Nanobody interface changes against acyl carrier protein

A tryptophan is the most distinctive residue of this site on acyl carrier protein, which also offers small nonpolar residues, leucines, an arginine beside a histidine, and several acidic side chains.

Target sequence: MPNPEPPDSAPPLDPALVAIVVEVAGAPPGWARHVTPDARLDGDLLLDEVELAVLAERLRERFGPAVDLAGLRAGLGLAALEALTVADLQRLLPEEGAR

Starting nanobody: ELQLVESGGGLVQAGGSLTVSCAASGDISNIQYMGWSRQAPGKERELVAEITYSGSKLYADTVKGRFTISRDNAKNTLYLQMNSLKPEDTAMYYCAAYQRINKKWPEHWGQGTQVTVSG

Predicted starting complex, target first:
Amino acid sequence: MPNPEPPDSAPPLDPALVAIVVEVAGAPPGWARHVTPDARLDGDLLLDEVELAVLAERLRERFGPAVDLAGLRAGLGLAALEALTVADLQRLLPEEGAR
Amino acid sequence: ELQLVESGGGLVQAGGSLTVSCAASGDISNIQYMGWSRQAPGKERELVAEITYSGSKLYADTVKGRFTISRDNAKNTLYLQMNSLKPEDTAMYYCAAYQRINKKWPEHWGQGTQVTVSG
Repeated sequence: MPNPEPPDSAPPLDPALVAIVVEVAGAPPGWARHVTPDARLDGDLLLDEVELAVLAERLRERFGPAVDLAGLRAGLGLAALEALTVADLQRLLPEEGAR
Repeated sequence: ELQLVESGGGLVQAGGSLTVSCAASGDISNIQYMGWSRQAPGKERELVAEITYSGSKLYADTVKGRFTISRDNAKNTLYLQMNSLKPEDTAMYYCAAYQRINKKWPEHWGQGTQVTVSG
């Protein structure tokens, strides 16, 4: 069941997703505020290919084998890869009906 | 090593305005985020505002509409324009930055500049 939209006090991103991104980025806890839906993985969070591979594995471990960031990335051209955001990661997660 | 030096603090009357500045020097490479935090006596340090290299801005709710953050990337200087100041804004104001170095996000802080709002 999807969460009802909370009042303006709640962020839209899954906290577990945010925590994994911060850990993969090798960042201190305060950096987490930079993990926003619009943040680009490449241009804003500066994750490289190695970090993205680790991220893909961590997401699969936490959210299940249907979460396939590596497969998503393999199908994209360079411009689309550079445009990927944290919101794009959120959309890979099993949010609807499957919970 | 990145160094951050704040300036422009002082005493100002309630309702007044003040601009504080932060100059970055030393190893200024890859400063992706810069911002202001403040600490009042007996309270924990809190984020006031932050700006990215590209100009995206974030403000604490308590200062929205009154404070404006800006960044001059050519001069490596961060500004905070504070309008409609209240006694509750009295605090030591600290400049902070996150660099992207060696696949890490080191965090840097200045020594602070005191802002005191009277009346």

Effects on binding are read from computed models of the complex, so neither structures nor outcomes are measured. Numbering is sequential along each chain, not an antibody scheme.

In the starting model, the binder's Tyr98 and Trp105 (CDR3) lie against target Trp31, while its Glu50, Arg100 and Lys103 form salt bridges with target Arg33, Glu51 and Asp48, respectively. Each candidate is built on and compared with the running best, initially this design.

1. Y33H, in CDR1, is disfavored by the calculation. The binder's Tyr33 rests against target His34 and hydrogen-bonds to the backbone of target Asp44. With histidine, no reliable pose emerges, perhaps because the smaller ring cannot reach both partners. Tyrosine stays.

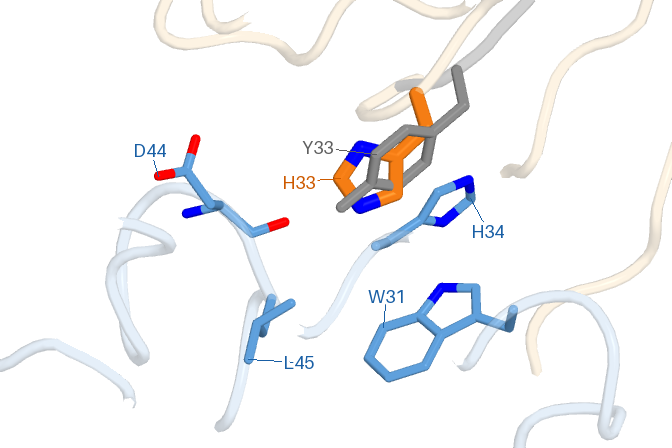
Y33H, with the old side chain in gray, the new one in orange, and target Trp31, His34, Asp44 and Leu45 in blue. In every panel, a dashed line is a polar contact in that particular model; the discussion ignores those that don't recur across predictions.

2. The calculation disfavors K104V, in CDR3. Binder Lys104 only grazes target Ala25 and Gly26, yet valine leaves the placement uncertain and is dropped. Such light contact hardly explains this, although a hydrophobic residue may suit the loop poorly.

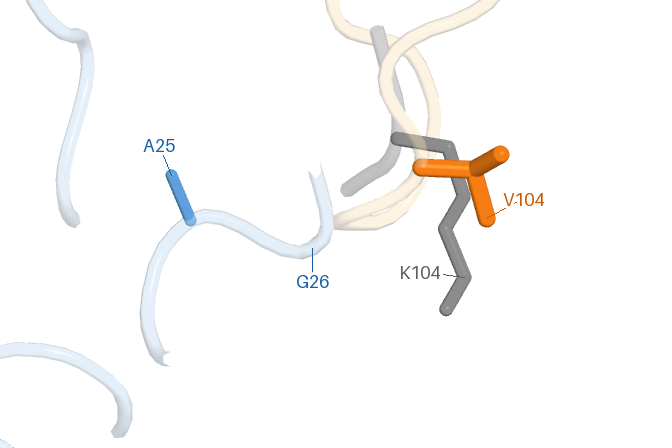
K104V laid onto the earlier design's pose, near target Ala25 and Gly26.

3. W105I is disfavored. The binder's Trp105 spreads across target Ala25, Ala27, Trp31, Leu45 and Leu46, whereas the isoleucine variant cannot be placed with confidence. A short, branched side chain probably covers too little of this nonpolar patch, and tryptophan remains.

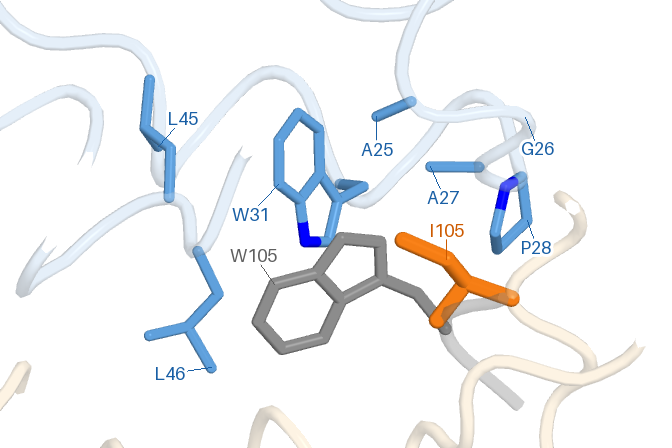
W105I among target Ala25, Ala27, Trp31, Leu45 and Leu46.

4. The calculation is about neutral on Q32T, in CDR1. Threonine touches target Leu46 as glutamine does, but the pose moves. Binder Tyr33 switches its hydrogen bond from the backbone of target Asp44 to that of His34, and binder Thr52 gains packing and a hydrogen bond with Asp44. Meanwhile, binder Trp105 leaves target Leu45 and Leu46. Gains and losses seem to cancel, and the starting design remains the running best.

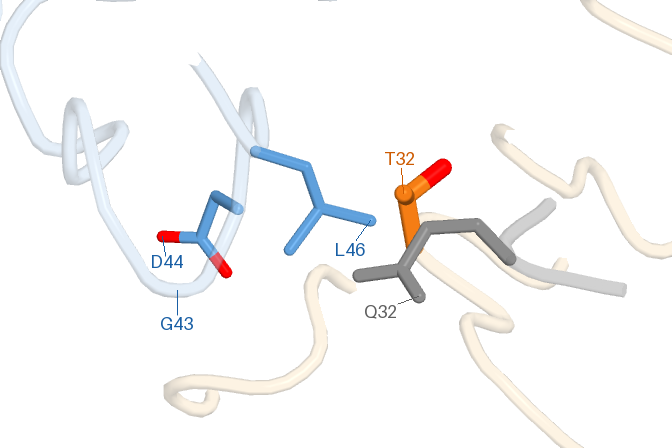
Q32T beside target Gly43, Asp44 and Leu46.

5. Y33L comes out disfavored and is discarded. Tyrosine's contacts with target His34 and Asp44 give way to an uncertain pose. Leucine has neither ring nor hydroxyl, so together with histidine it suggests that this position needs a long aromatic side chain with a polar tip.

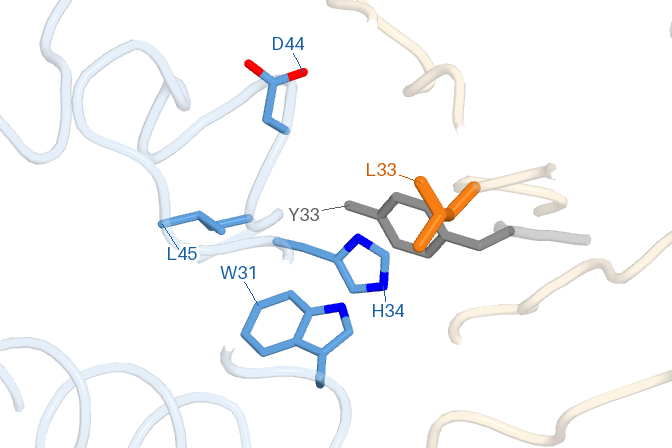
Y33L with target Trp31, His34, Asp44 and Leu45.

6. S56T, in CDR2, is favored by the calculation and becomes the running best. Neither serine nor threonine touches the target consistently, and binder Trp105 loses its contact with target Leu45. The contacts do not explain the gain.

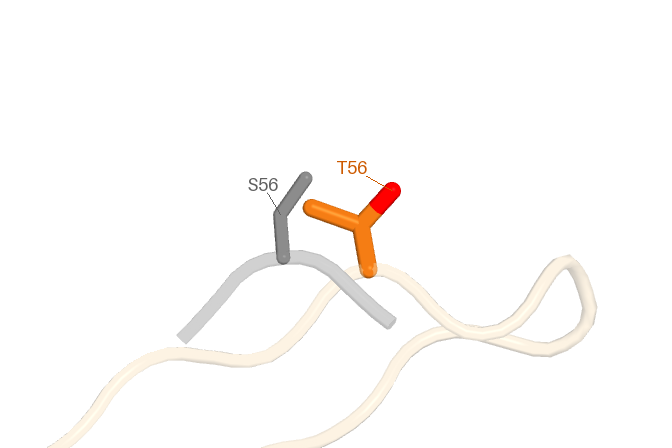
S56T, with no target residue close enough to draw.

7. Q32T/E50Y is strongly disfavored, and neither change is kept. In the running best, binder Gln32 touches target Leu46 and now hydrogen-bonds to the Asp44 backbone. Binder Glu50, in CDR2, pairs with target Arg33 and meets His34 through packing and a hydrogen bond. The double variant has no dependable pose. Replacing the carboxylate with a bulky neutral ring is the likelier cause, since Q32T alone is about neutral in the starting design, but E50Y is not tested alone.

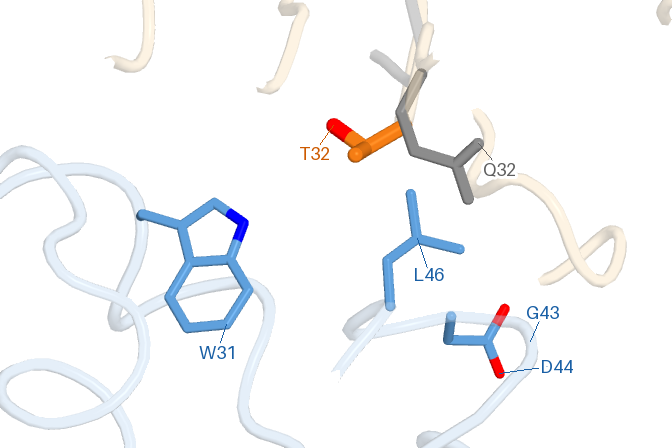
Q32T near target Trp31, Gly43, Asp44 and Leu46.

8. Tried again with Thr56 in place, Y33H is strongly disfavored. Tyrosine still links target His34 and the Asp44 backbone, and histidine again yields no trustworthy pose. An aromatic ring able to hydrogen-bond is apparently not enough without the reach, so Tyr33 stays.

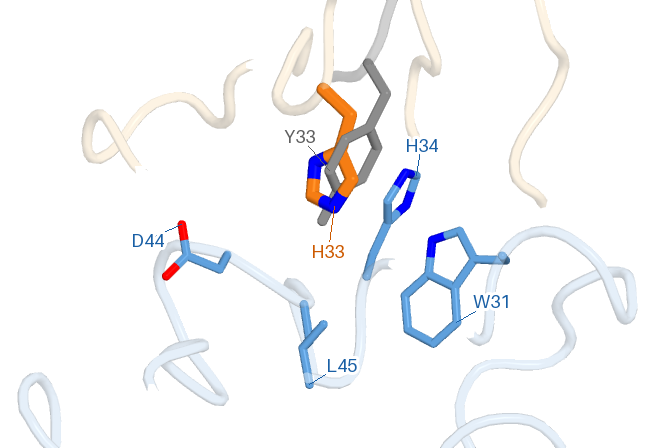
Y33H alongside target Trp31, His34, Asp44 and Leu45.

9. The calculation favors T52S, in CDR2, which joins S56T in the running best. The change removes a methyl group and keeps the hydroxyl. Neither residue holds a stable contact with the target here, leaving the reason unclear.

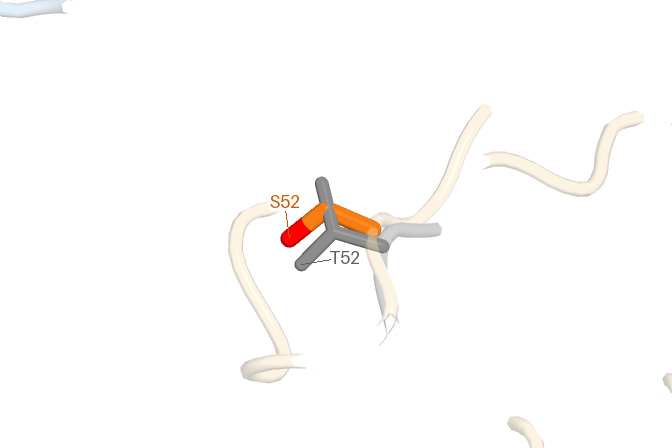
T52S, with no target residue within drawing distance.

10. W105Y is disfavored by the calculation. Tyrosine keeps target Ala27 and Trp31, adds Pro28 and hydrogen-bonds to the Ala25 backbone, but lacks tryptophan's packing against Ala25, Leu46 and Leu45 (a contact present again in the running best). As the binder repositions, its Gln32 trades a hydrogen bond to the target's Gly43 backbone for bonds to Trp31 and the Leu45 backbone. Binder Tyr33 loses its bond to target Asp44, and binder Leu47 leaves target Arg33. The new polar contacts apparently cannot replace the broad indole, which is retained.

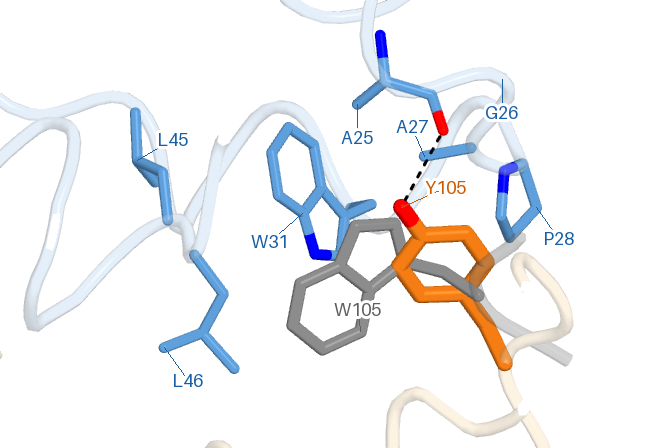
W105Y among target Ala25, Ala27, Pro28, Trp31, Leu45 and Leu46.

11. K103R, in CDR3, is favored and carried forward. Lysine forms a salt bridge with target Asp48 and lies against Glu51. Arginine preserves both contacts and adds packing against target Asp48 and Val50, although binder Gln32 loses its bond to the target's Gly43 backbone. The flat guanidinium group plausibly helps by covering more surface with the same charge.

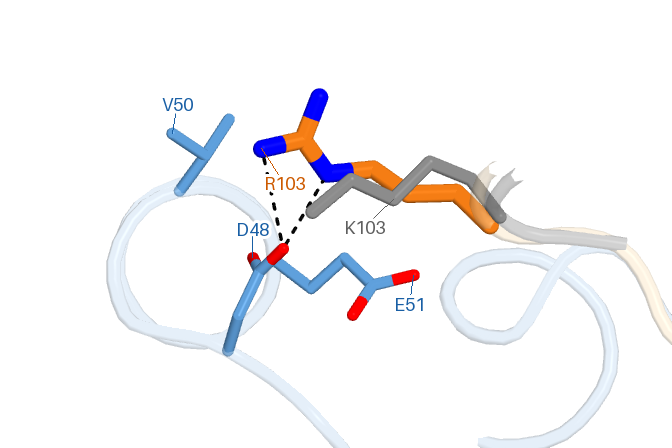
K103R with target Asp48, Val50 and Glu51.

12. The calculation strongly disfavors K104L. Binder Lys104 now sits against target Gly26, while leucine leaves the complex without a convincing pose. As with valine, a branched hydrophobic side chain may be a poor substitute for a flexible, charged one. Lysine stays.

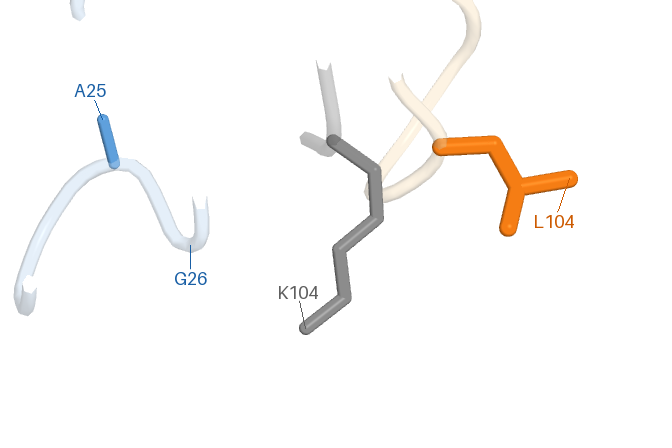
K104L next to target Ala25 and Gly26.

13. R103S is heavily disfavored, so arginine remains. Serine merely brushes target Ala25, Asp48 and Glu51, giving up the Asp48 salt bridge and arginine's packing. Binder Tyr98 also loses a hydrogen bond to the target's Trp31 backbone, and binder Lys104 comes away from target Gly26. Beside these acidic residues, length and positive charge both seem useful.

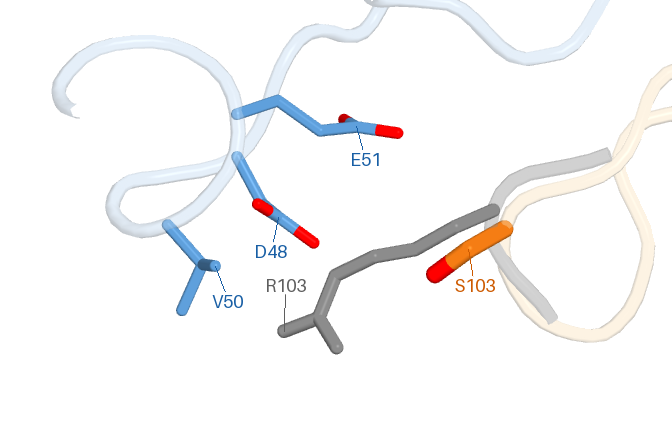
R103S with target Asp48, Val50 and Glu51.

14. Q32Y is disfavored by a wide margin and dropped. Tyrosine still touches target Leu46 but lacks glutamine's hydrogen bond to the Asp44 backbone. Threonine is tolerated in the starting design without that bond, so the ring's bulk may also be responsible.

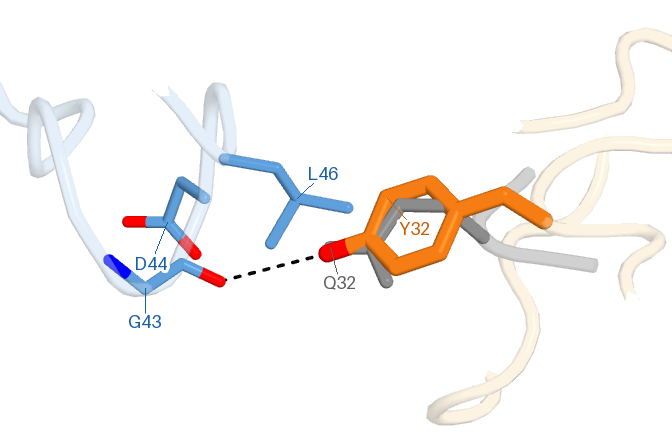
Q32Y beside target Gly43, Asp44 and Leu46.

15. The calculation strongly disfavors Y33H/W105H, leaving the running best unchanged. Binder Tyr33 normally engages target His34 and Asp44, and binder Trp105 covers target Ala25, Ala27, Trp31 and Leu46. With two smaller, polar rings, no pose is reliable. Y33H is already costly alone, so the share due to W105H is unknown.

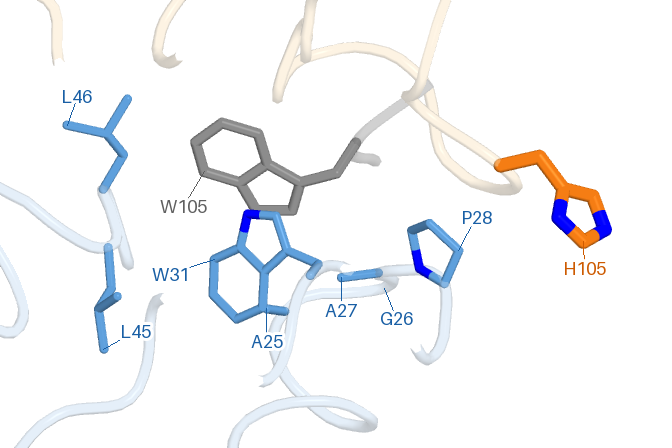
W105H laid onto the earlier design's pose, near target Ala25, Ala27, Trp31 and Leu46.

16. Y98S/R100K, both in CDR3, is favored by the calculation and becomes the running best. Binder Tyr98 lies against target Pro28, Trp31 and His34 and bonds to the Trp31 backbone, whereas serine only skims Trp31. Binder Lys100 keeps arginine's salt bridge with target Glu51 and its packing and backbone hydrogen bond with Leu46, but loses the bond to the Ala25 backbone. Elsewhere, binder Gln32 regains its bond to the target's Gly43 backbone, and binder Leu47 leaves target Arg33. These changes, mostly losses, do not explain the gain, and neither substitution can be credited alone.

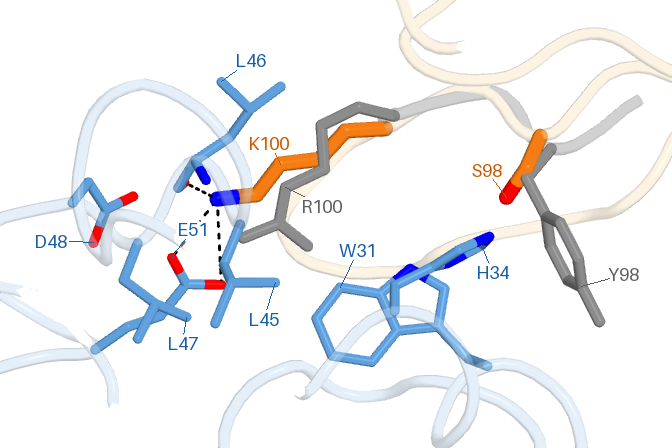
Y98S/R100K with target Trp31, His34, Leu46, Asp48 and Glu51.

The best design overall is S56T/T52S/K103R/Y98S/R100K. The calculation strongly favors it over the start, and its predicted interface is moderately confident.

Final nanobody: ELQLVESGGGLVQAGGSLTVSCAASGDISNIQYMGWSRQAPGKERELVAEISYSGTKLYADTVKGRFTISRDNAKNTLYLQMNSLKPEDTAMYYCAASQKINRKWPEHWGQGTQVTVSG

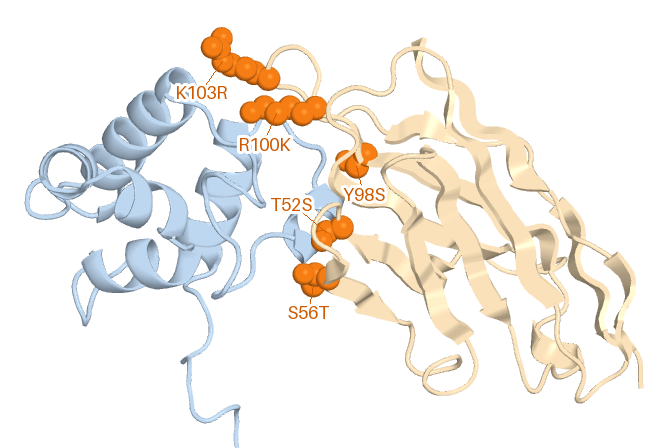
The whole final complex, with the target in pale blue, the binder in pale orange and the side chains that differ from the start as orange spheres.

For this target, the predictions favor a broad aromatic side chain at binder position 105, with tryptophan covering target Trp31 and its nonpolar neighbors. They also favor binder Tyr33 reaching from target His34 to the Asp44 backbone, and a modest-sized polar residue such as glutamine at binder position 32, beside target Leu46.

Around these, the favored designs match charges. Binder Glu50 faces target Arg33, a basic residue at binder position 100 meets target Glu51, and binder Arg103 meets target Asp48. Binder Ser52 and Thr56 are preferred for reasons the contacts do not reveal, while Ser98 is supported only together with Lys100.

In the binder, the predictions argue against shrinking Tyr33 or Trp105, shortening Arg103 to serine, putting a bulky ring at position 32, or replacing Lys104 with a branched hydrophobic residue. Giving up the charge of Glu50 is probably unfavorable too.